# Tuning a nanobody against a Mesorhizobium DUF6884 protein

The target is a DUF6884 domain-containing protein from Mesorhizobium: MKTIVLVSCGKTKHHSRVSARNLYQGSLFKKSLAYAEKLKPDAIYILSAKHGLVGLDDEIDPYEKTLNKMGQSERRKWGALVASQLSQRCDLSSDSFVFLAGEIYSKYLQLYIKITSRPLEGLSFGRQLAWLGNA

The starting binder is a nanobody, numbered sequentially along its chain: QVQLQESGGGLVQAGGSLRLSCAASGTIDNILIMGWYRQAPGKERELVAGIINFEETFYADSVKSRFTISRDNAKNTVYLQMNSLKPEDTAVYYCAALVRLPGVKQYWGQGTQVTVSS

Every structure and outcome here comes from computation, not from experiment.

## Round 1: I52T/Y59F

If I52T/Y59F is engineered into this binder, the target is predicted to find it an essentially unchanged partner. The binder's Ile52, in CDR2, rests against Lys77 and Ala80 on a target helix, while the smaller, more polar threonine only grazes Ala80. Binder residue 59 has no lasting contact as tyrosine or phenylalanine.

Nearby, the binder's Glu56 and Phe58 gain packing while its Tyr37 and Leu47 lose some, so the shifts may cancel. The starting design remains the baseline.

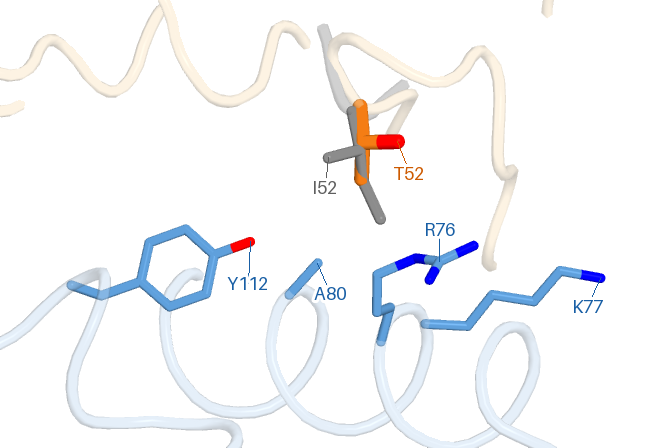
I52T beside target Arg76, Lys77, Ala80 and Tyr112, with the old side chain in gray, the new one in orange and the target's residues in blue. Here and below, any dashes link polar atoms that lie close in one sampled model; the discussion ignores those that don't recur across predictions.

## Round 2: P102S/K105H

Introducing P102S/K105H into the binder raises its predicted affinity for the target. Both positions lie in CDR3. Pro102 has no lasting contact, and serine just reaches the target's Lys114. His105 brushes the target's Ser93, as lysine did. The binder's Leu98 gains contact with target Ala83, while its Val104 loses a backbone hydrogen bond to Ser93.

These small changes hardly explain the gain. Removing proline may let the loop settle differently, and dropping a positive charge may help near Lys114. Both substitutions enter the baseline.

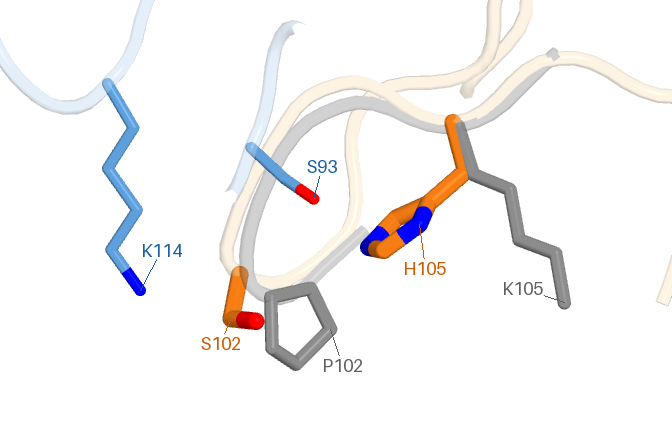
P102S and K105H with target Ser93 and Lys114.

## Round 3: E56W/G103H

The predicted binding call for E56W/G103H against the target is a large loss. The binder's Glu56, in CDR2, hydrogen-bonds to target Ser73 and forms a salt bridge with Arg76. Tryptophan keeps only the packing against target Lys77. In CDR3, histidine leans on the target's Lys114, which Gly103 merely skimmed.

Losing an acid beside basic residues is a plausible cost, but so is losing glycine's backbone freedom. The baseline stays.

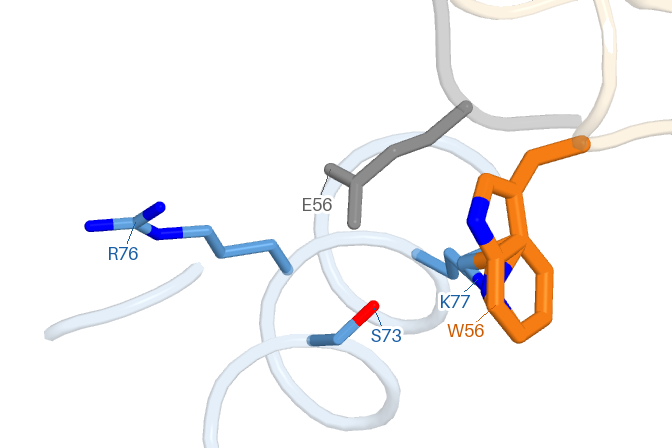
E56W with target Ser73, Arg76 and Lys77.

## Round 4: I33M/F58I

Predicted affinity following I33M/F58I turns out much lower. The binder's Ile33, in CDR1, sits against target Ala80 and Tyr112, whereas methionine only grazes Ala80 and Ser84. The ring of binder Phe58 covers target Ala80 and Leu81, but isoleucine meets Lys77 instead. The binder's Leu98 also loses its hold on target Ala83 and Leu92.

Both replacements are hydrophobic, which suggests that this patch cares about shape as well. Neither is kept.

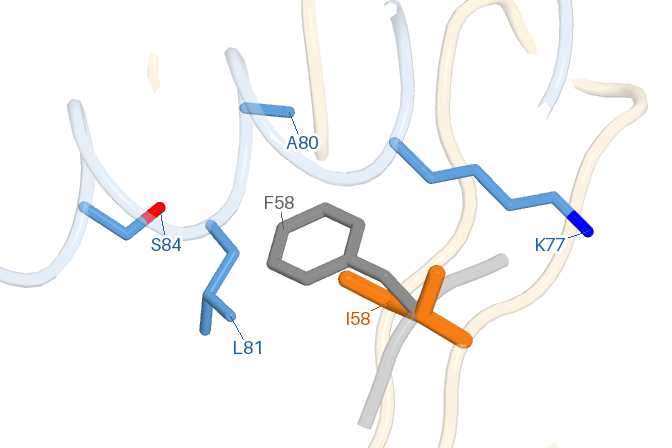
F58I with target Lys77, Ala80, Leu81 and Ser84.

## Round 5: G103T/H105L

With G103T/H105L engineered in, the target is expected to find the binder a far looser partner. Thr103 presses on the target's Ser93, where glycine made only a glancing contact, and Leu105 gives up histidine's light touch on that same serine. The binder's Leu98 slips off target Ala83.

The contacts change too little to explain such a drop, though a branched side chain in place of glycine could strain CDR3. The baseline is unchanged.

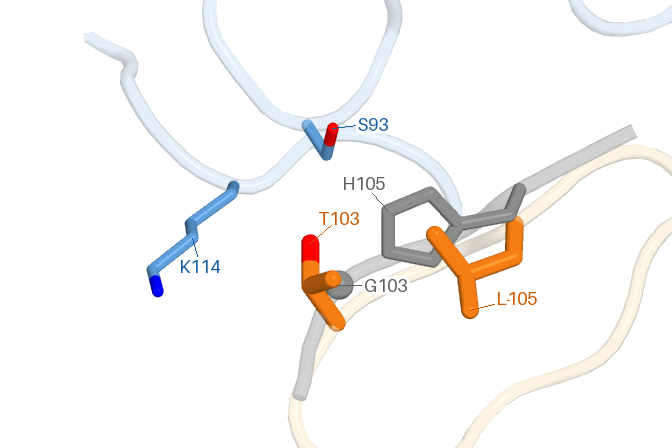
G103T and H105L with target Ser93 and Lys114.

## Round 6: T57P/F58Y

Introducing T57P/F58Y sharply lowers the binder's modelled affinity. Tyr58 keeps phenylalanine's contacts with target Ala80 and Leu81, reaches Lys77 and adds a hydrogen bond to Ser84. Pro57 skims the target's Lys77, as threonine did.

The contacts look richer, so they do not account for the result. Proline may distort the CDR2 backbone, or the tyrosine hydroxyl may cost more to pull out of water than its new bond repays. The pair is dropped.

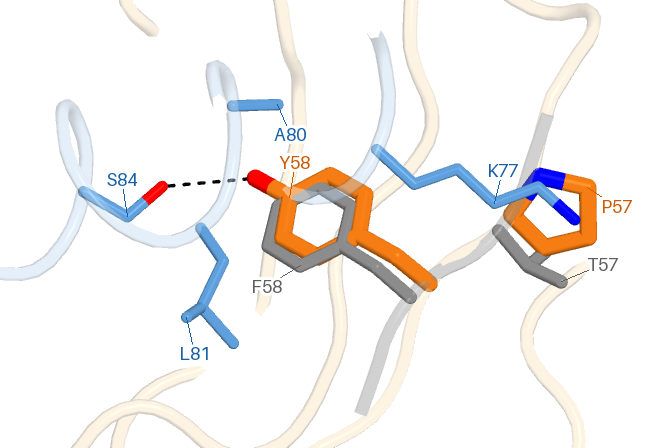
T57P and F58Y with target Lys77, Ala80, Leu81 and Ser84.

## Round 7: F58P/H105F

The computed binding call for F58P/H105F is a heavy loss. The variant has no reliable placement on the target, so its contacts cannot be read. In the baseline, the binder's Phe58 covers target Ala80 and Leu81, while His105 only brushes Ser93.

Proline removes the aromatic ring and constrains the backbone, making it the likelier culprit, although the change at 105 may contribute. The baseline holds.

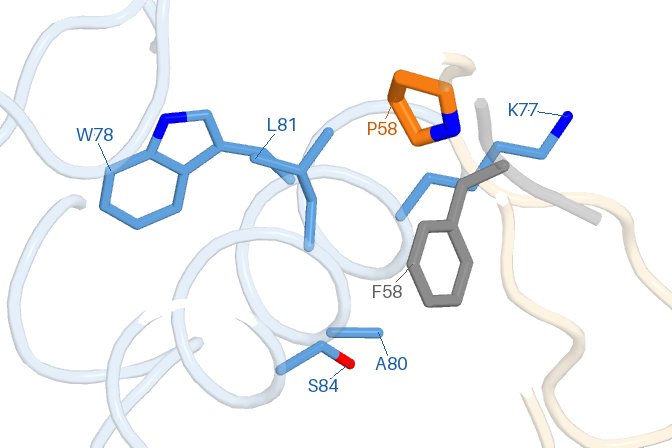
F58P, laid onto the baseline's pose, with target Lys77, Trp78, Ala80, Leu81 and Ser84.

## Round 8: I52V/S102Y

Binding affinity following I52V/S102Y is predicted to be lower. Val52 still meets target Ala80 but no longer reaches Lys77, and Tyr102 loses serine's faint contact with target Lys114. Elsewhere, the binder's Tyr37, Leu47 and Leu98 each shed some packing, although Leu98 picks up target Tyr112 and Val104 regains its bond to Ser93.

Threonine at 52 was tolerated in round 1, so shortening that side chain is an incomplete explanation. A bulky Tyr102 with no steady partner may matter more. Neither substitution carries forward.

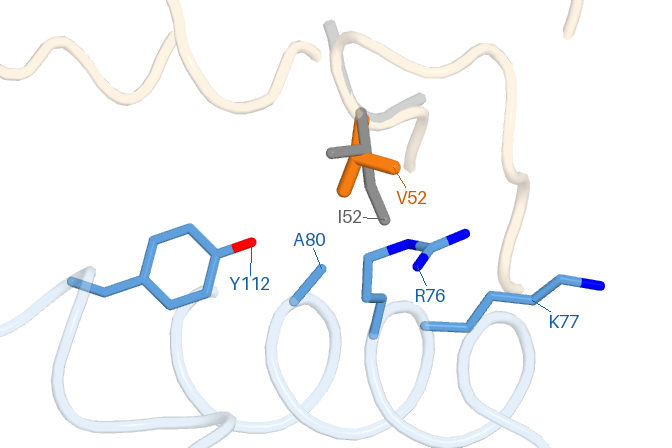
I52V with target Arg76, Lys77, Ala80 and Tyr112.

## Round 9: T57Y/L98F

If T57Y/L98F is built into the binder, the target is predicted to find it a much looser partner. No trustworthy complex emerges. In the baseline, the binder's Leu98, in CDR3, lies against target Ala83 and Leu92, while Thr57 just skims Lys77.

A rigid phenyl ring may not fit where leucine does, but Tyr57 also adds bulk and could share the blame. The baseline stays.

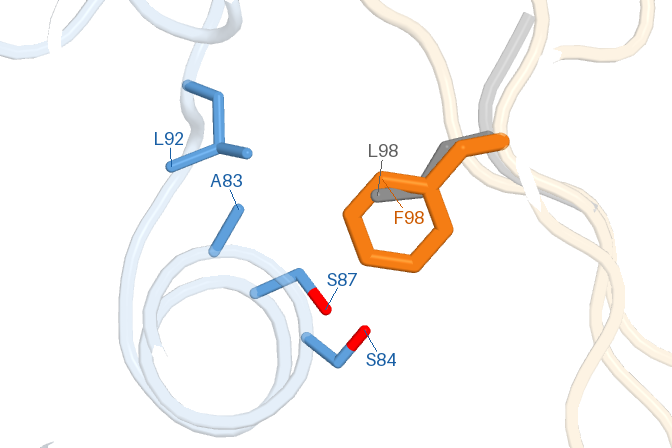
L98F with target Ala83, Ser84, Ser87 and Leu92.

## Round 10: T57D/V104L

Introducing T57D/V104L lowers the binder's expected affinity. Leu104 keeps valine's contacts with target Leu92 and Tyr112, extends to Ile113 and makes a backbone hydrogen bond to Ser93. Asp57 only grazes the target's Lys77, with no salt bridge despite their opposite charges.

The binder's Leu98 loses target Ala83, so the larger leucine may nudge CDR3 out of place. Aspartate may also suit the CDR2 backbone less well than threonine. Both are set aside.

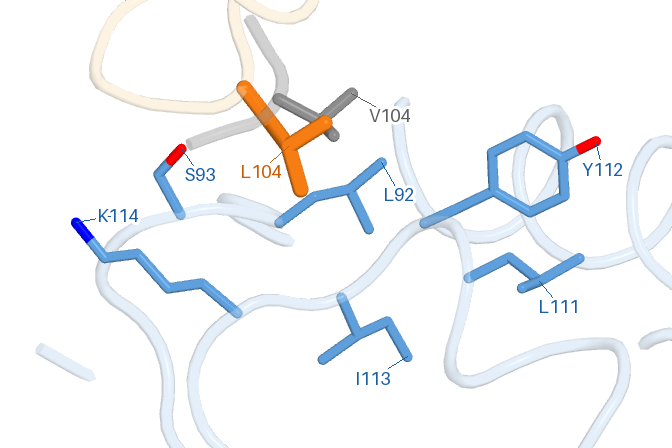
V104L with target Leu92, Ser93, Leu111, Tyr112, Ile113 and Lys114.

## Round 11: I33R/G103Y

The modelled binding call for I33R/G103Y is a large loss. The variant's position on the target is too uncertain to give contacts. Arginine puts a long, charged side chain where the binder's Ile33 meets target Ala80 and Tyr112, a largely nonpolar setting. Tyrosine replaces the flexible Gly103 near target Ser93 and Lys114.

Either change could plausibly upset the interface, and the baseline keeps neither.

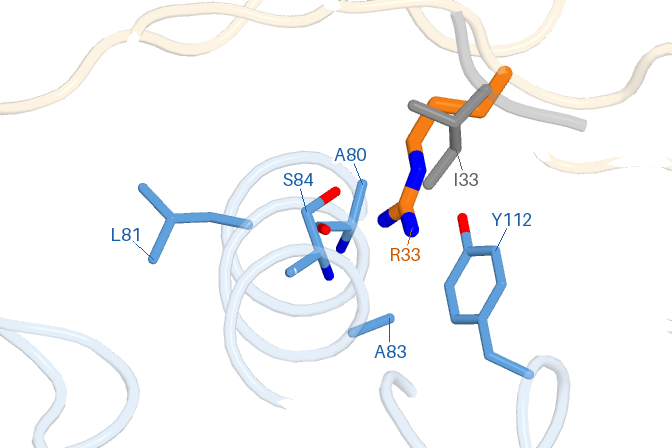
I33R, laid onto the baseline's pose, with target Ala80, Leu81, Ala83, Ser84 and Tyr112.

## Round 12: I33P/Y59F

Computed affinity following I33P/Y59F turns out far lower. Again, no dependable binding arrangement appears. Proline replaces the isoleucine that spans target Ala80 and Tyr112, and it removes a backbone NH at the end of CDR1. The binder's Tyr59 has only a marginal contact with target Leu81.

Y59F was part of a neutral pair in round 1, so suspicion falls mainly on Pro33. The baseline is retained.

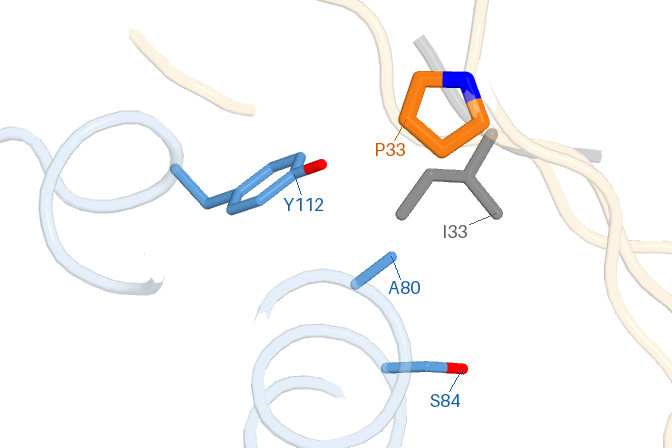
I33P with target Ala80, Ser84 and Tyr112.

## Round 13: L98W/Q106H

With L98W/Q106H in the binder, the target is expected to find it a much looser partner. The complex cannot be placed with confidence. Tryptophan is far bulkier than the Leu98 that fits against target Ala83 and Leu92, and histidine replaces a CDR3 glutamine that hydrogen-bonds to target Ser87.

Together with round 9, this hints that binder position 98 has little room for an aromatic ring. Neither change is adopted.

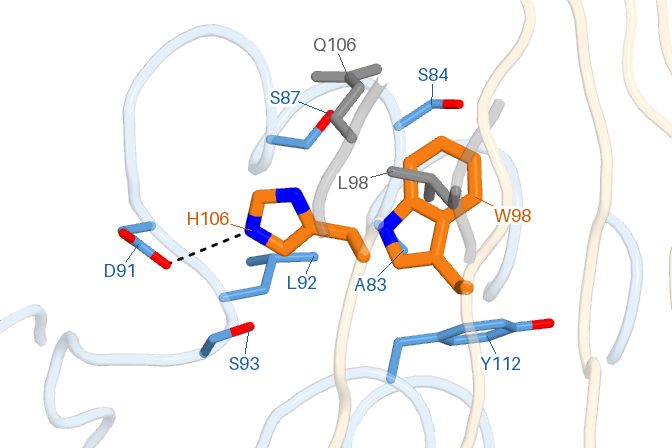
L98W and Q106H with target Ala83, Ser84, Ser87, Asp91, Leu92, Ser93 and Tyr112.

## Round 14: E56M/G103A

Introducing E56M/G103A lowers the binder's predicted affinity. Met56 keeps the contact with target Lys77 but forfeits glutamate's bonds to Ser73 and Arg76. Ala103 sits closer against target Ser93 and Lys114 than glycine did, while the binder's neighboring Val104 loses target Leu92.

The drop is milder than with the bulkier pair in round 3. The lost polar bonds may matter, and even a methyl group at 103 may shift the loop. The baseline stands.

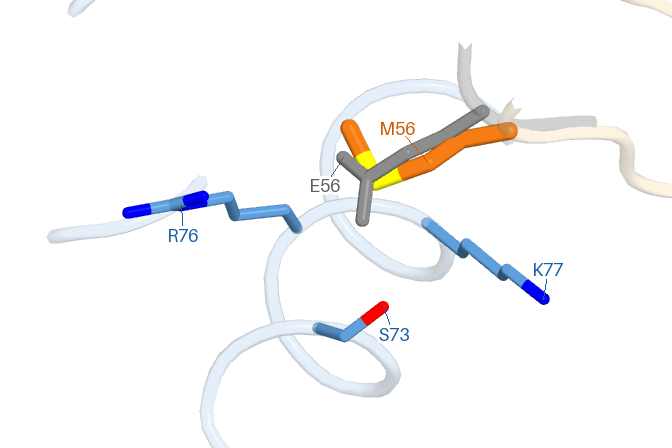
E56M with target Ser73, Arg76 and Lys77.

## Round 15: L98M/Q106L

The predicted binding call for L98M/Q106L is a gain. Met98 keeps leucine's contacts with target Ala83 and Leu92 and also reaches Tyr112. Leu106 trades glutamine's hydrogen bond to target Ser87 for packing against it. The binder's Val104 recovers its backbone bond to target Ser93, while its framework residues Tyr37 and Arg45 lose backbone-mediated bonds to Ser84 and Gln88, respectively.

A slim, flexible methionine may fill space that rigid rings cannot, and better nonpolar packing may outweigh the lost bonds. The credit cannot be divided between the substitutions, and both join the baseline.

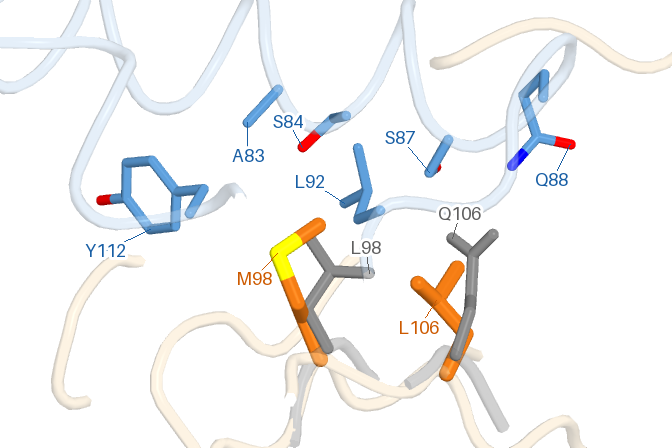
L98M and Q106L with target Ala83, Ser84, Ser87, Gln88, Leu92 and Tyr112.

## Round 16: N53S/E56L

Modelled affinity following N53S/E56L turns out about the same. Leu56 gives up glutamate's bonds to target Ser73 and Arg76 and lies along Arg76 and Lys77 instead. Ser53, also in CDR2, hydrogen-bonds to that arginine, whereas asparagine had no steady contact.

The serine may compensate for the missing salt bridge. Glu56 therefore looks replaceable in this setting, so its loss need not explain rounds 3 and 14 alone. The baseline does not change.

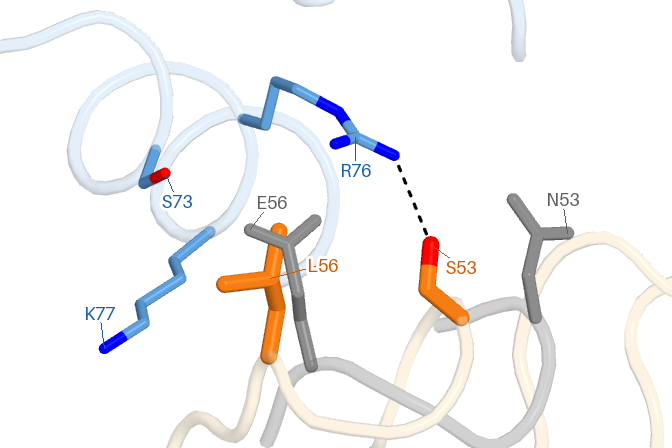
N53S and E56L with target Ser73, Arg76 and Lys77.

## What this target wants from a binder

The best design comes from round 15 and carries L98M/P102S/K105H/Q106L, all in CDR3. It has a confidently modelled interface and is predicted to bind better than the starting nanobody.

Its sequence is: QVQLQESGGGLVQAGGSLRLSCAASGTIDNILIMGWYRQAPGKERELVAGIINFEETFYADSVKSRFTISRDNAKNTVYLQMNSLKPEDTAVYYCAAMVRLSGVHLYWGQGTQVTVSS

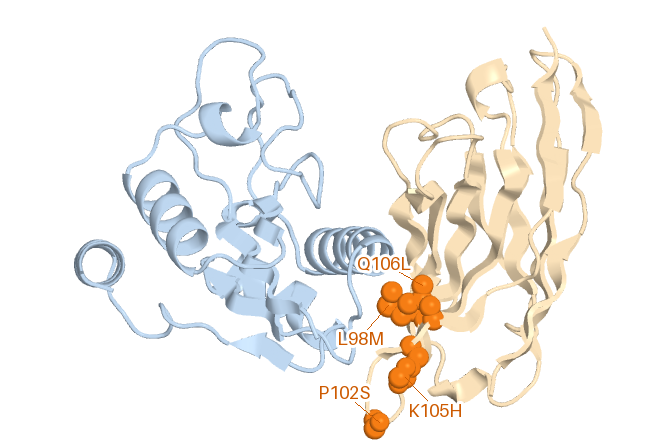
The whole final complex, with the target in pale blue, the binder in pale orange and the side chains that differ from the start as orange spheres.

The predictions favor well-fitted hydrophobic side chains over the target's Ala80, Leu81, Ala83, Leu92 and Tyr112. On the binder, that means isoleucine at 33, phenylalanine at 58, flexible methionine at 98 and compact valine at 104, supported by Leu32, Leu47 and Ile52. Leucine at binder position 106, paired with Met98, suits target Ser87. Binder positions 102 and 105 do well as serine and histidine despite little direct contact.

Around this core, the favored design gives the target's arginines polar partners. Binder Glu56 pairs with Arg76, though Ser53 with Leu56 does about as well, and binder Glu44 pairs with Arg89. The binder's Arg45 hydrogen-bonds to target Gln88, its Tyr37 and Trp108 lie against that glutamine, and its Arg100 bonds to the backbone of target Leu111. Of these supporting residues, Glu44, Arg45, Tyr37, Trp108 and Arg100 were never varied, so their importance is inferred from contacts alone.

The predictions disfavor aromatic rings at binder position 98 and every tested replacement of Ile33, Thr57, Phe58 or Gly103, especially proline at 33, 57 or 58. Because substitutions always came in pairs, these are patterns and not isolated effects. Extra contacts alone are a poor guide here: the modelled complex seems to reward side chains that fit without disturbing the loops that carry them.